The target is a histidine phosphatase family protein from Actinomycetota.

Target sequence: MVRHGEVYNPEKILYGRAPGFRLSDRGTRMAEAAGEYLSKLSAERPITHMVSSPLERAAQTAAAISQRLDLQFTTDERLLESQNIFAGRKLRRRDLFANAHRLYNPFRPSWDEAYASVAARMAEAVRSARQAAAGAAAVLVSHQLPIWIVRRHLSGLRLWHSPSRRQCALGSVTSFTFGSDEDSDGILTAIDYHVPAPDLVAAALVEDRAAGVMSARAKPVAR

Starting nanobody binder, numbered sequentially along the chain: QVQLQESGGGLVQPGGSLRLSCAASGSIDENTVLGWYRQAPGKQRELVAAILNERAIKYADSVKGRFTISRDNAKNTVYLQMNSLKPEDTAVYYCTALSIVTEPEYWGQGTQVTVSS

Co-folded model of the target and the binder:
């Protein structure tokens, strides 16, 4: 699974499922680096199927990989980013205070309920892509939270987690390996994580932190 | 957990030089951005410089050509060589560490740099 590259977002809007958030020039470079990495992996296990979230930033990432692999892709709505009440808004401290009552649940965090829905649709998308690859490998392009949640789900871990603990950098590749024998078919045997363009990710993160914008990973903590 | 300790601050005349050091304890790897921020009295904290490796270095426009960031992975230490210092460089300088993988951000206690005649 591939997380999309850096988005062109000069106004620092929480983009969620909102349309019109395309890759930045650096985000395109991240997608190209992911394609180069996946081309090397394809030499060991052929990649024969490719599917993307329909959101523009994911489709643009998939298009760069598609060109490198010489492989067409389709869209799958199950790969969409999670719903967020702040989507399409410029996230500021006052917006967090005005909506703090929606973020709080002392008995059952609202993200835990949404996580179960994300896990279910992402797991179905993974199963469908495995079947379509017919024993070869598939590439799925998606977003930070869906990728991290399905990784936790397939690992048998609880879905609740600290957002600051998500191992899912921009343009990163999370690889799930499943058993192919009759006794091991559909059983997760390995997870690998790789950042194809660490220099580009570092530049994006440094610029984001220097601007003082609260990252999605820091929700709901205001500083 | 990562702990950061700055040293090398002090008082210097305009046009002078200082070298800041920041020793990191804990888990620092090749995926960790080391950097320097500064905060002058009454102003917001600002980036000065950041380094991942020799090919991935960032400077603020106000310090380009005067300041040089470097890191010594064997010593888990980041350096800021500050040349041609100006009164505008007077601030508390903070060392930072930021993982590109998990994105936790760690801060040092800060060291005072004062540029005055």
């Amino acid at each position: 699974m591939v997380r999309h590259g850096e988005v062109y977002n000069p106004e620092k809007i929480l983009y969620g499922r909102a349309p019109g958030f395309r890759l930045s020039d650096r985000g395109t470079r991240m997608a190209e680096a992911a394609g180069e990495y996946l081309s090397k992996l394809s030499a060991e296990r052929p990649i024969t199927h490719m599917v993307s979230s329909p959101l523009e930033r994911a489709a643009q990432t998939a298009a760069a990989i598609s060109q490198r692999l010489d492989l067409q892709f389709t869209t799958d709505e199950r790969l969409l980013e999670s719903q967020n009440i702040f989507a399409g808004r410029k996230l500021r401290r006052r917006d967090l205070f005005a909506n703090a009552h929606r973020l709080y649940n002392p008995f059952r965090p609202s993200w835990d309920e949404a996580y179960a829905s994300v896990a279910a649709r992402m797991a179905e998308a993974v199963r469908s892509a495995r079947q379509a690859a017919a024993g070869a490998a598939a590439v799925l392009v998606s977003h930070q939270l869906p990728i991290w949640i399905v990784r936790r789900h397939l690992s048998g871990l609880r879905l609740w987690h600290s957002p600051s603990r998500r191992q899912c950098a921009l343009g990163s590749v999370t690889s799930f390996t499943f058993g192919s024998d009759e006794d091991s078919d559909g059983i997760l045997t390995a997870i690998d994580y790789h950042v194809p363009a660490p220099d580009l990710v570092a530049a994006a993160l440094v610029e984001d932190r220097a601007a003082g914008v609260m990252s999605a990973r820091a929700k709901p903590v205001a500083r | 957990q990562v702990q950061l300790q700055e040293s090398g601050g002090g008082l210097v005349q305009p046009g002078g030089s200082l070298r800041l050091s920041c020793a990191a304890s804990g888990s620092i790897d090749e995926n960790t951005v080391l950097g320097w921020y500064r905060q002058a009295p009454g102003k917001q904290r600002e980036l000065v410089a950041a380094i991942l490796n020799e090919r991935a270095i960032k400077y603020a426009d106000s310090v380009k050509g005067r300041f040089t960031i470097s890191r010594d992975n064997a010593k888990n230490t980041v350096y800021l060589q500050m040349n041609s210092l100006k009164p505008e460089d007077t601030a508390v300088y903070y060392c930072t560490a930021l993982s590109i993988v998990t994105e936790p951000e760690y801060w040092g206690q800060g060291t005072q740099v004062t540029v005055s005649s």

All structures and changes in binding described here are a computer model's predictions, not measurements.

The first variant, Leu52→Trp in the binder's CDR2, ranks far worse than the starting design, which serves as the baseline. Leucine packs against Pro198 and Ala202 in a helical stretch of the target. With tryptophan, the model finds no reliable placement for the binder. An indole may be too bulky for this surface, though no dependable contacts are available to show it.

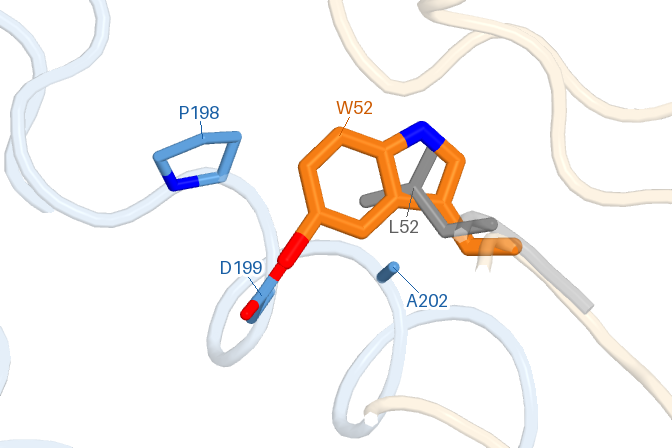
Leu52→Trp near target Pro198, Asp199 and Ala202, with the old side chain gray, the new one orange and the target's residues blue. These views use one predicted model apiece and draw its polar contacts as dashes; the text goes by what most predictions agree on, which may be fewer bonds.

With Leu52→Ala at the same position, computed binding goes down. The binding geometry is again uncertain. A lone methyl group probably cannot cover Pro198 and Ala202 as leucine does, so the two results together suggest a preference for a nonpolar side chain of intermediate size. Leucine stays.

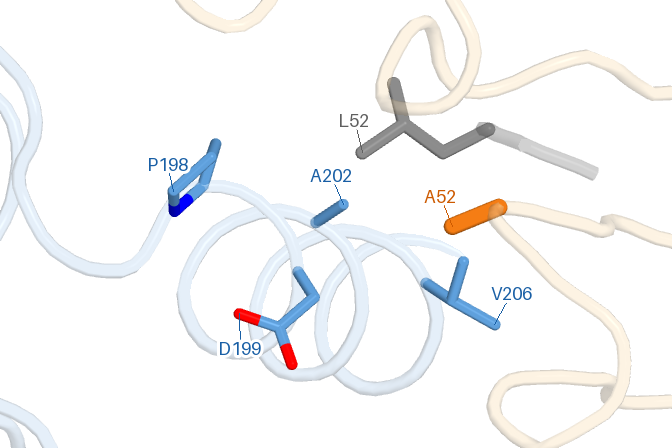
Leu52→Ala beside target Pro198, Asp199, Ala202 and Val206.

Ile100→Trp, in CDR3, scores far below the baseline. Isoleucine lies against a nonpolar patch formed by the target's Pro198, Val201, Ala202 and Leu205. The variant has no trustworthy bound arrangement, but a reasonable inference is that a broad, rigid ring cannot fit where the compact branched chain does.

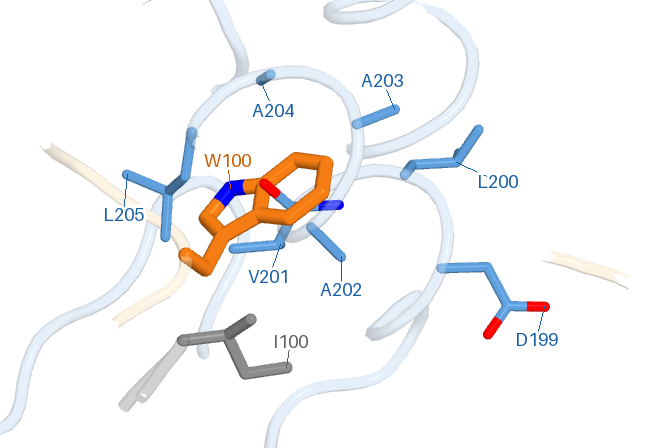
Ile100→Trp laid onto the earlier design's pose, with target residues Asp199 through Leu205.

Predicted affinity decreases sharply with the neighboring CDR3 substitution Ser99→Tyr. Serine only grazes the target's Leu205, and the tyrosine variant cannot be placed with confidence. So slight a contact does not explain the loss; the large ring may instead disturb the shape of the loop.

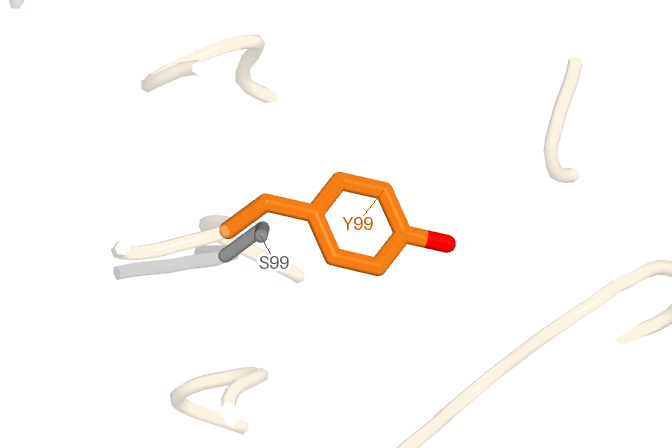
Ser99→Tyr, with no target residue close enough to be drawn.

Val101→Asp, also in CDR3, ranks better. Valine rests against the target's loop residue Gln167 and strand residue Tyr193. Aspartate preserves that packing and adds a hydrogen bond to Tyr193, while its backbone pairs with the backbone of target Cys168. A short carboxylate is a good acceptor for a tyrosine hydroxyl, and it likely helps hold the binder's loop against the target's. This variant becomes the baseline.

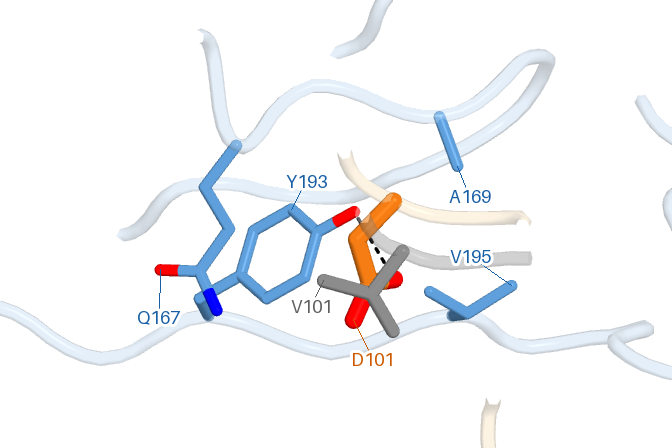
Val101→Asp among target Gln167, Ala169, Tyr193 and Val195.

Ala56→Val, in CDR2, leaves computed binding essentially unchanged. Alanine touches only the target's Asp199, whereas valine also reaches Ala202 and Ala203. Elsewhere, binder Arg55 gains a salt bridge with Asp199 and Lys58 meets Val206. However, binder Leu52 loses Pro198, and Glu103 loses its salt bridge with target Arg3 and its backbone hydrogen bond to Arg209. The gains and losses may cancel, and the substitution is not retained.

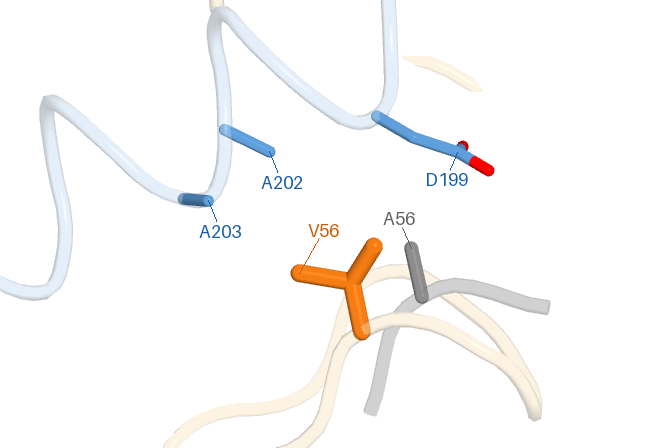
Ala56→Val facing target Asp199, Ala202 and Ala203.

The CDR3 variant Leu98→Ile ranks far worse than the baseline. Leucine packs against both Leu205 and Arg209 of the target, but isoleucine keeps only Arg209. The two side chains are isomers, so the difference is one of shape. Moving the branch next to the backbone appears to withdraw nonpolar surface from Leu205, and may also constrain the loop.

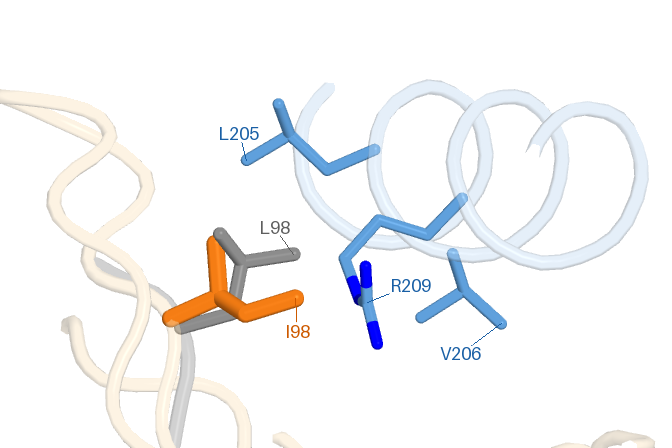
Leu98→Ile beside target Leu205, Val206 and Arg209.

Ala56→Trp increases predicted affinity. From alanine's contact with Asp199, the CDR2 side chain now extends across the target's Ala202, Ala203 and Val206. Alanines leave a helix face low and open, which plausibly lets a flat indole lie along it and bury nonpolar surface. Valine at this position stopped short of Val206, so the longer reach may matter. Trp56 joins Asp101 in the baseline.

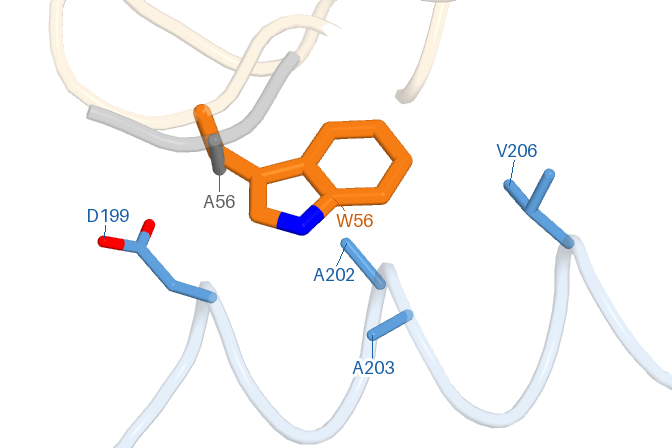
Ala56→Trp with target Asp199, Ala202, Ala203 and Val206.

For Thr102→Asn, in CDR3, computed binding goes down. Threonine donates a hydrogen bond to the backbone of target Ser164 and packs along Ser164, Arg165 and Arg166. Asparagine bonds to the backbone of Pro163 instead and gives up that packing. Next to it, binder Glu103 loses its salt bridge with Arg3 and its contact with Leu205. Threonine's pairing of a hydroxyl with a methyl seems to fit this target loop better than a longer amide, and it is kept.

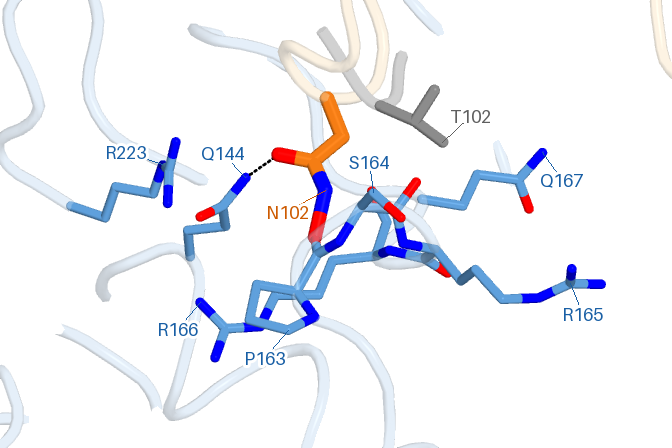
Thr102→Asn by the target loop from Pro163 to Gln167, with Gln144 and Arg223.

Leu52→Trp, now made on the baseline carrying Trp56 and Asp101, scores far below that design. This time the contacts can be read. Leucine packs on the target's Pro198 and Ala202, while tryptophan touches Pro198 and Asp199, and neighboring binder Asn53 loses its hydrogen bond to Asp199. The framework residue Tyr37 gains a hydrogen bond to the backbone of target Val206 and packs against Arg209 and Ala210. This pattern suggests that the indole shifts the binder along the helical surface, with the new contacts failing to make up for those lost.

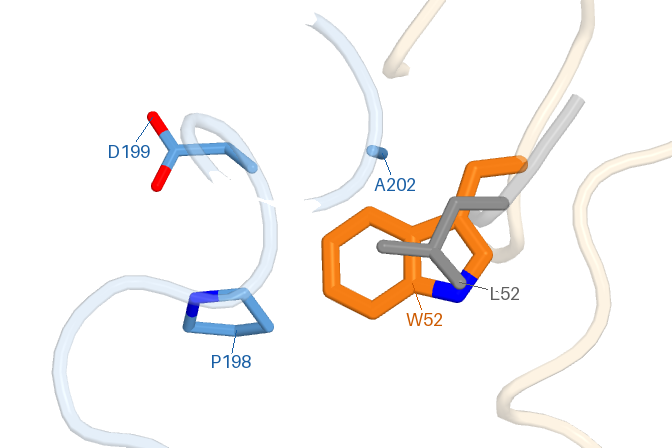
Leu52→Trp in the design carrying Trp56 and Asp101, near target Pro198, Asp199 and Ala202.

Trp56→Ser ranks worse. Serine retains the contact with Asp199 but leaves the target's Ala202, Ala203 and Val206 beyond its reach, and binder Asp101 also loses its packing against Gln167. Much like the original alanine, it touches only the edge of the patch. This supports the inference that tryptophan's advantage comes from broad nonpolar coverage, and Trp56 remains.

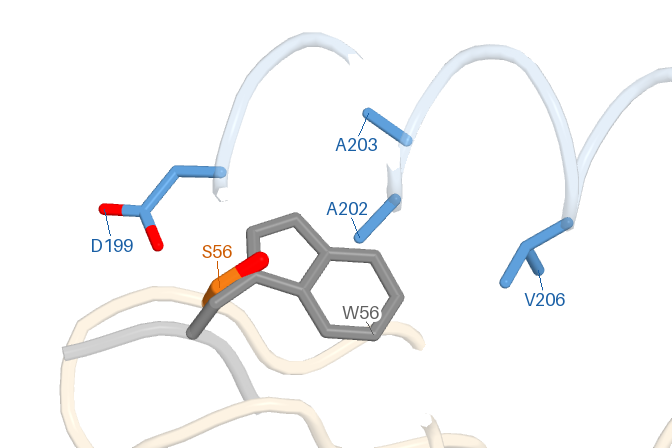
Trp56→Ser opposite target Asp199, Ala202, Ala203 and Val206.

Predicted affinity decreases with Asn31→Gly in CDR1. Asparagine makes only glancing contact with the target's Val195 and Pro198, and glycine makes no persistent contact. The loss of this light touch may contribute, as may the added flexibility of a glycine backbone, but the contacts alone do not settle the cause.

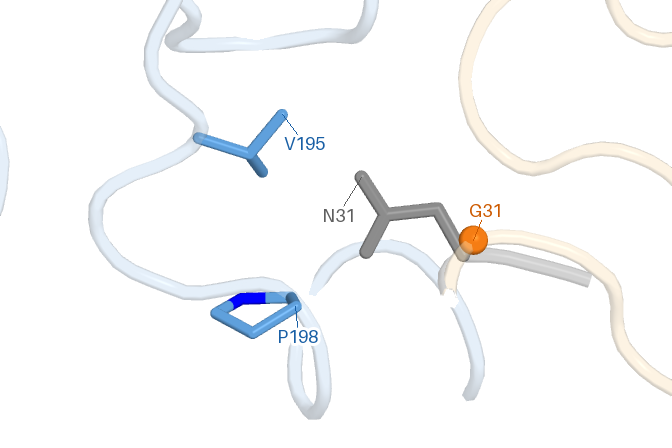
Asn31→Gly near target Val195 and Pro198.

Asp101→Trp sends computed binding far down. Tryptophan still packs against the target's Gln167 and Tyr193 and keeps the backbone pairing with Cys168, but the hydrogen bond to Tyr193 disappears. Binder Glu103 also loses Arg3 and Leu205. Valine lacked the bond to Tyr193 too, and both residues rank below aspartate, which points to the value of a short polar acceptor here. The indole's bulk may additionally displace the adjoining part of CDR3.

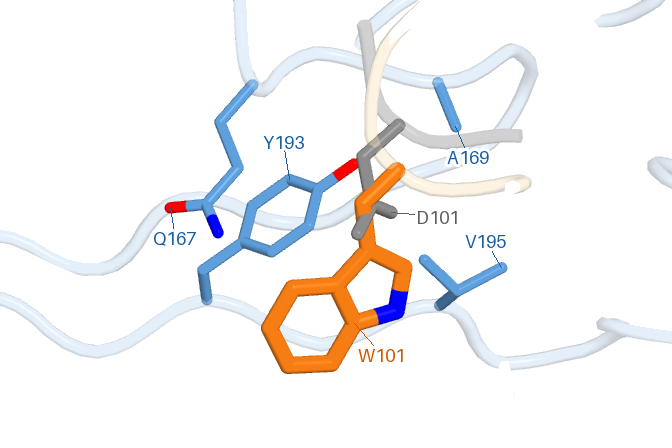
Asp101→Trp among target Gln167, Ala169, Tyr193 and Val195.

The CDR3 variant Ile100→Val scores below the baseline. Valine, shorter by one carbon, keeps the target's Val201, Ala202 and Leu205 but no longer reaches Pro198. Since tryptophan also fared poorly here, the patch seems to select for a close fit, with isoleucine large enough to span it without crowding it.

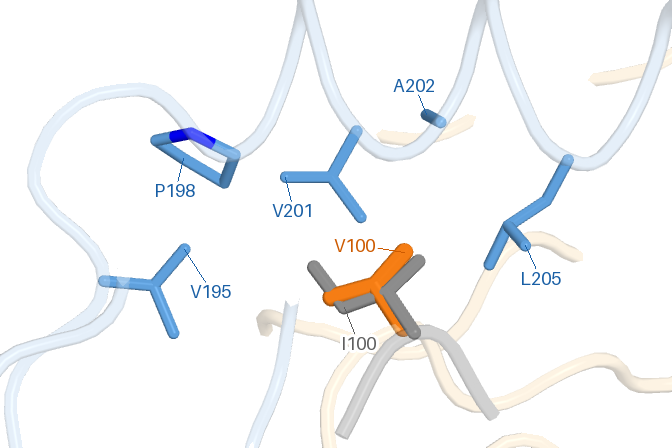
Ile100→Val against target Val195, Pro198, Val201, Ala202 and Leu205.

Pro104→His, in CDR3, ranks better than the baseline and is carried forward. Both proline and histidine pack against the target's Ser164, so the local contact does not explain the gain. The difference appears at binder Asp101, whose backbone now also forms a hydrogen bond with the backbone of target Ala169. Removing proline's constraint may allow CDR3 to settle more closely against the target loop, although a contribution from histidine itself cannot be excluded.

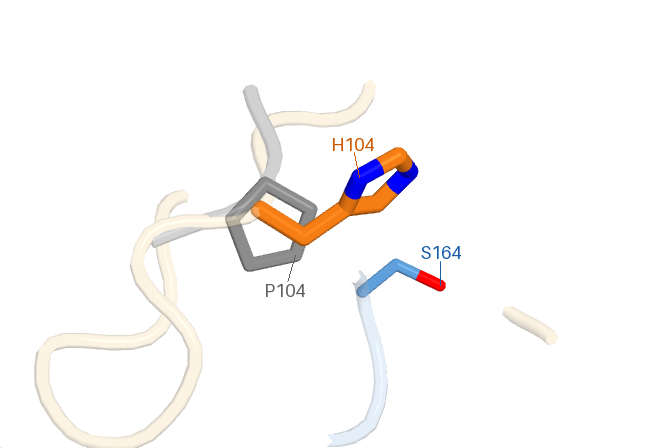
Pro104→His beside target Ser164.

The best design overall carries Ala56→Trp/Val101→Asp/Pro104→His. It ranks far better than the starting nanobody, and its interface is predicted with confidence.

Final binder sequence: QVQLQESGGGLVQPGGSLRLSCAASGSIDENTVLGWYRQAPGKQRELVAAILNERWIKYADSVKGRFTISRDNAKNTVYLQMNSLKPEDTAVYYCTALSIDTEHEYWGQGTQVTVSS

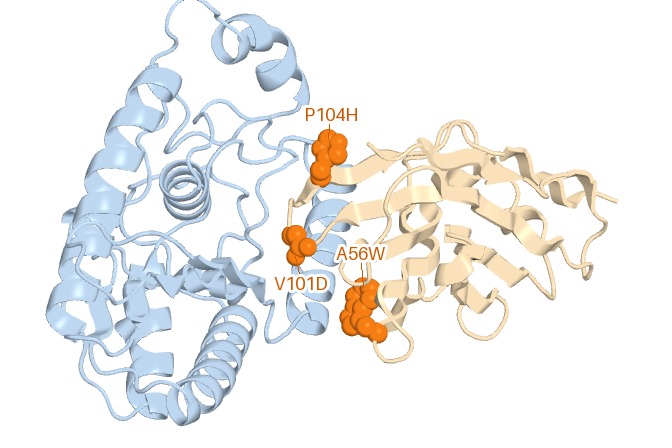
The whole final complex, with the target pale blue, the binder pale orange and the side chains that differ from the start shown as orange spheres.

The predictions favor a binder that covers the target's helical face from Pro198 to Arg209 with nonpolar side chains matched to each site. Leucine at binder position 52 suits Pro198 and Ala202, isoleucine at 100 spans Pro198 to Leu205, and leucine at 98 reaches Leu205 and Arg209. Position 56 has room for a large aromatic group, which lies over Ala202, Ala203 and Val206.

Along the target loop from Ser164 to Ala169 and the nearby Tyr193, the predictions favor compact polar residues and backbone pairing: aspartate at binder position 101, threonine at 102, and histidine rather than proline at 104. In the final model, binder Asn53 also hydrogen bonds to Asp199, Glu103 forms salt bridges with Arg3 and Arg223, and Glu105 pairs with Arg209, although none of these binder residues was itself varied.

The substitutions to avoid, by the same predictions, are large aromatics at 52, 99, 100 and 101, smaller side chains at 31, 52 and 100, a return to a small residue at 56, and even the modest reshaping of Leu98 to isoleucine or Thr102 to asparagine.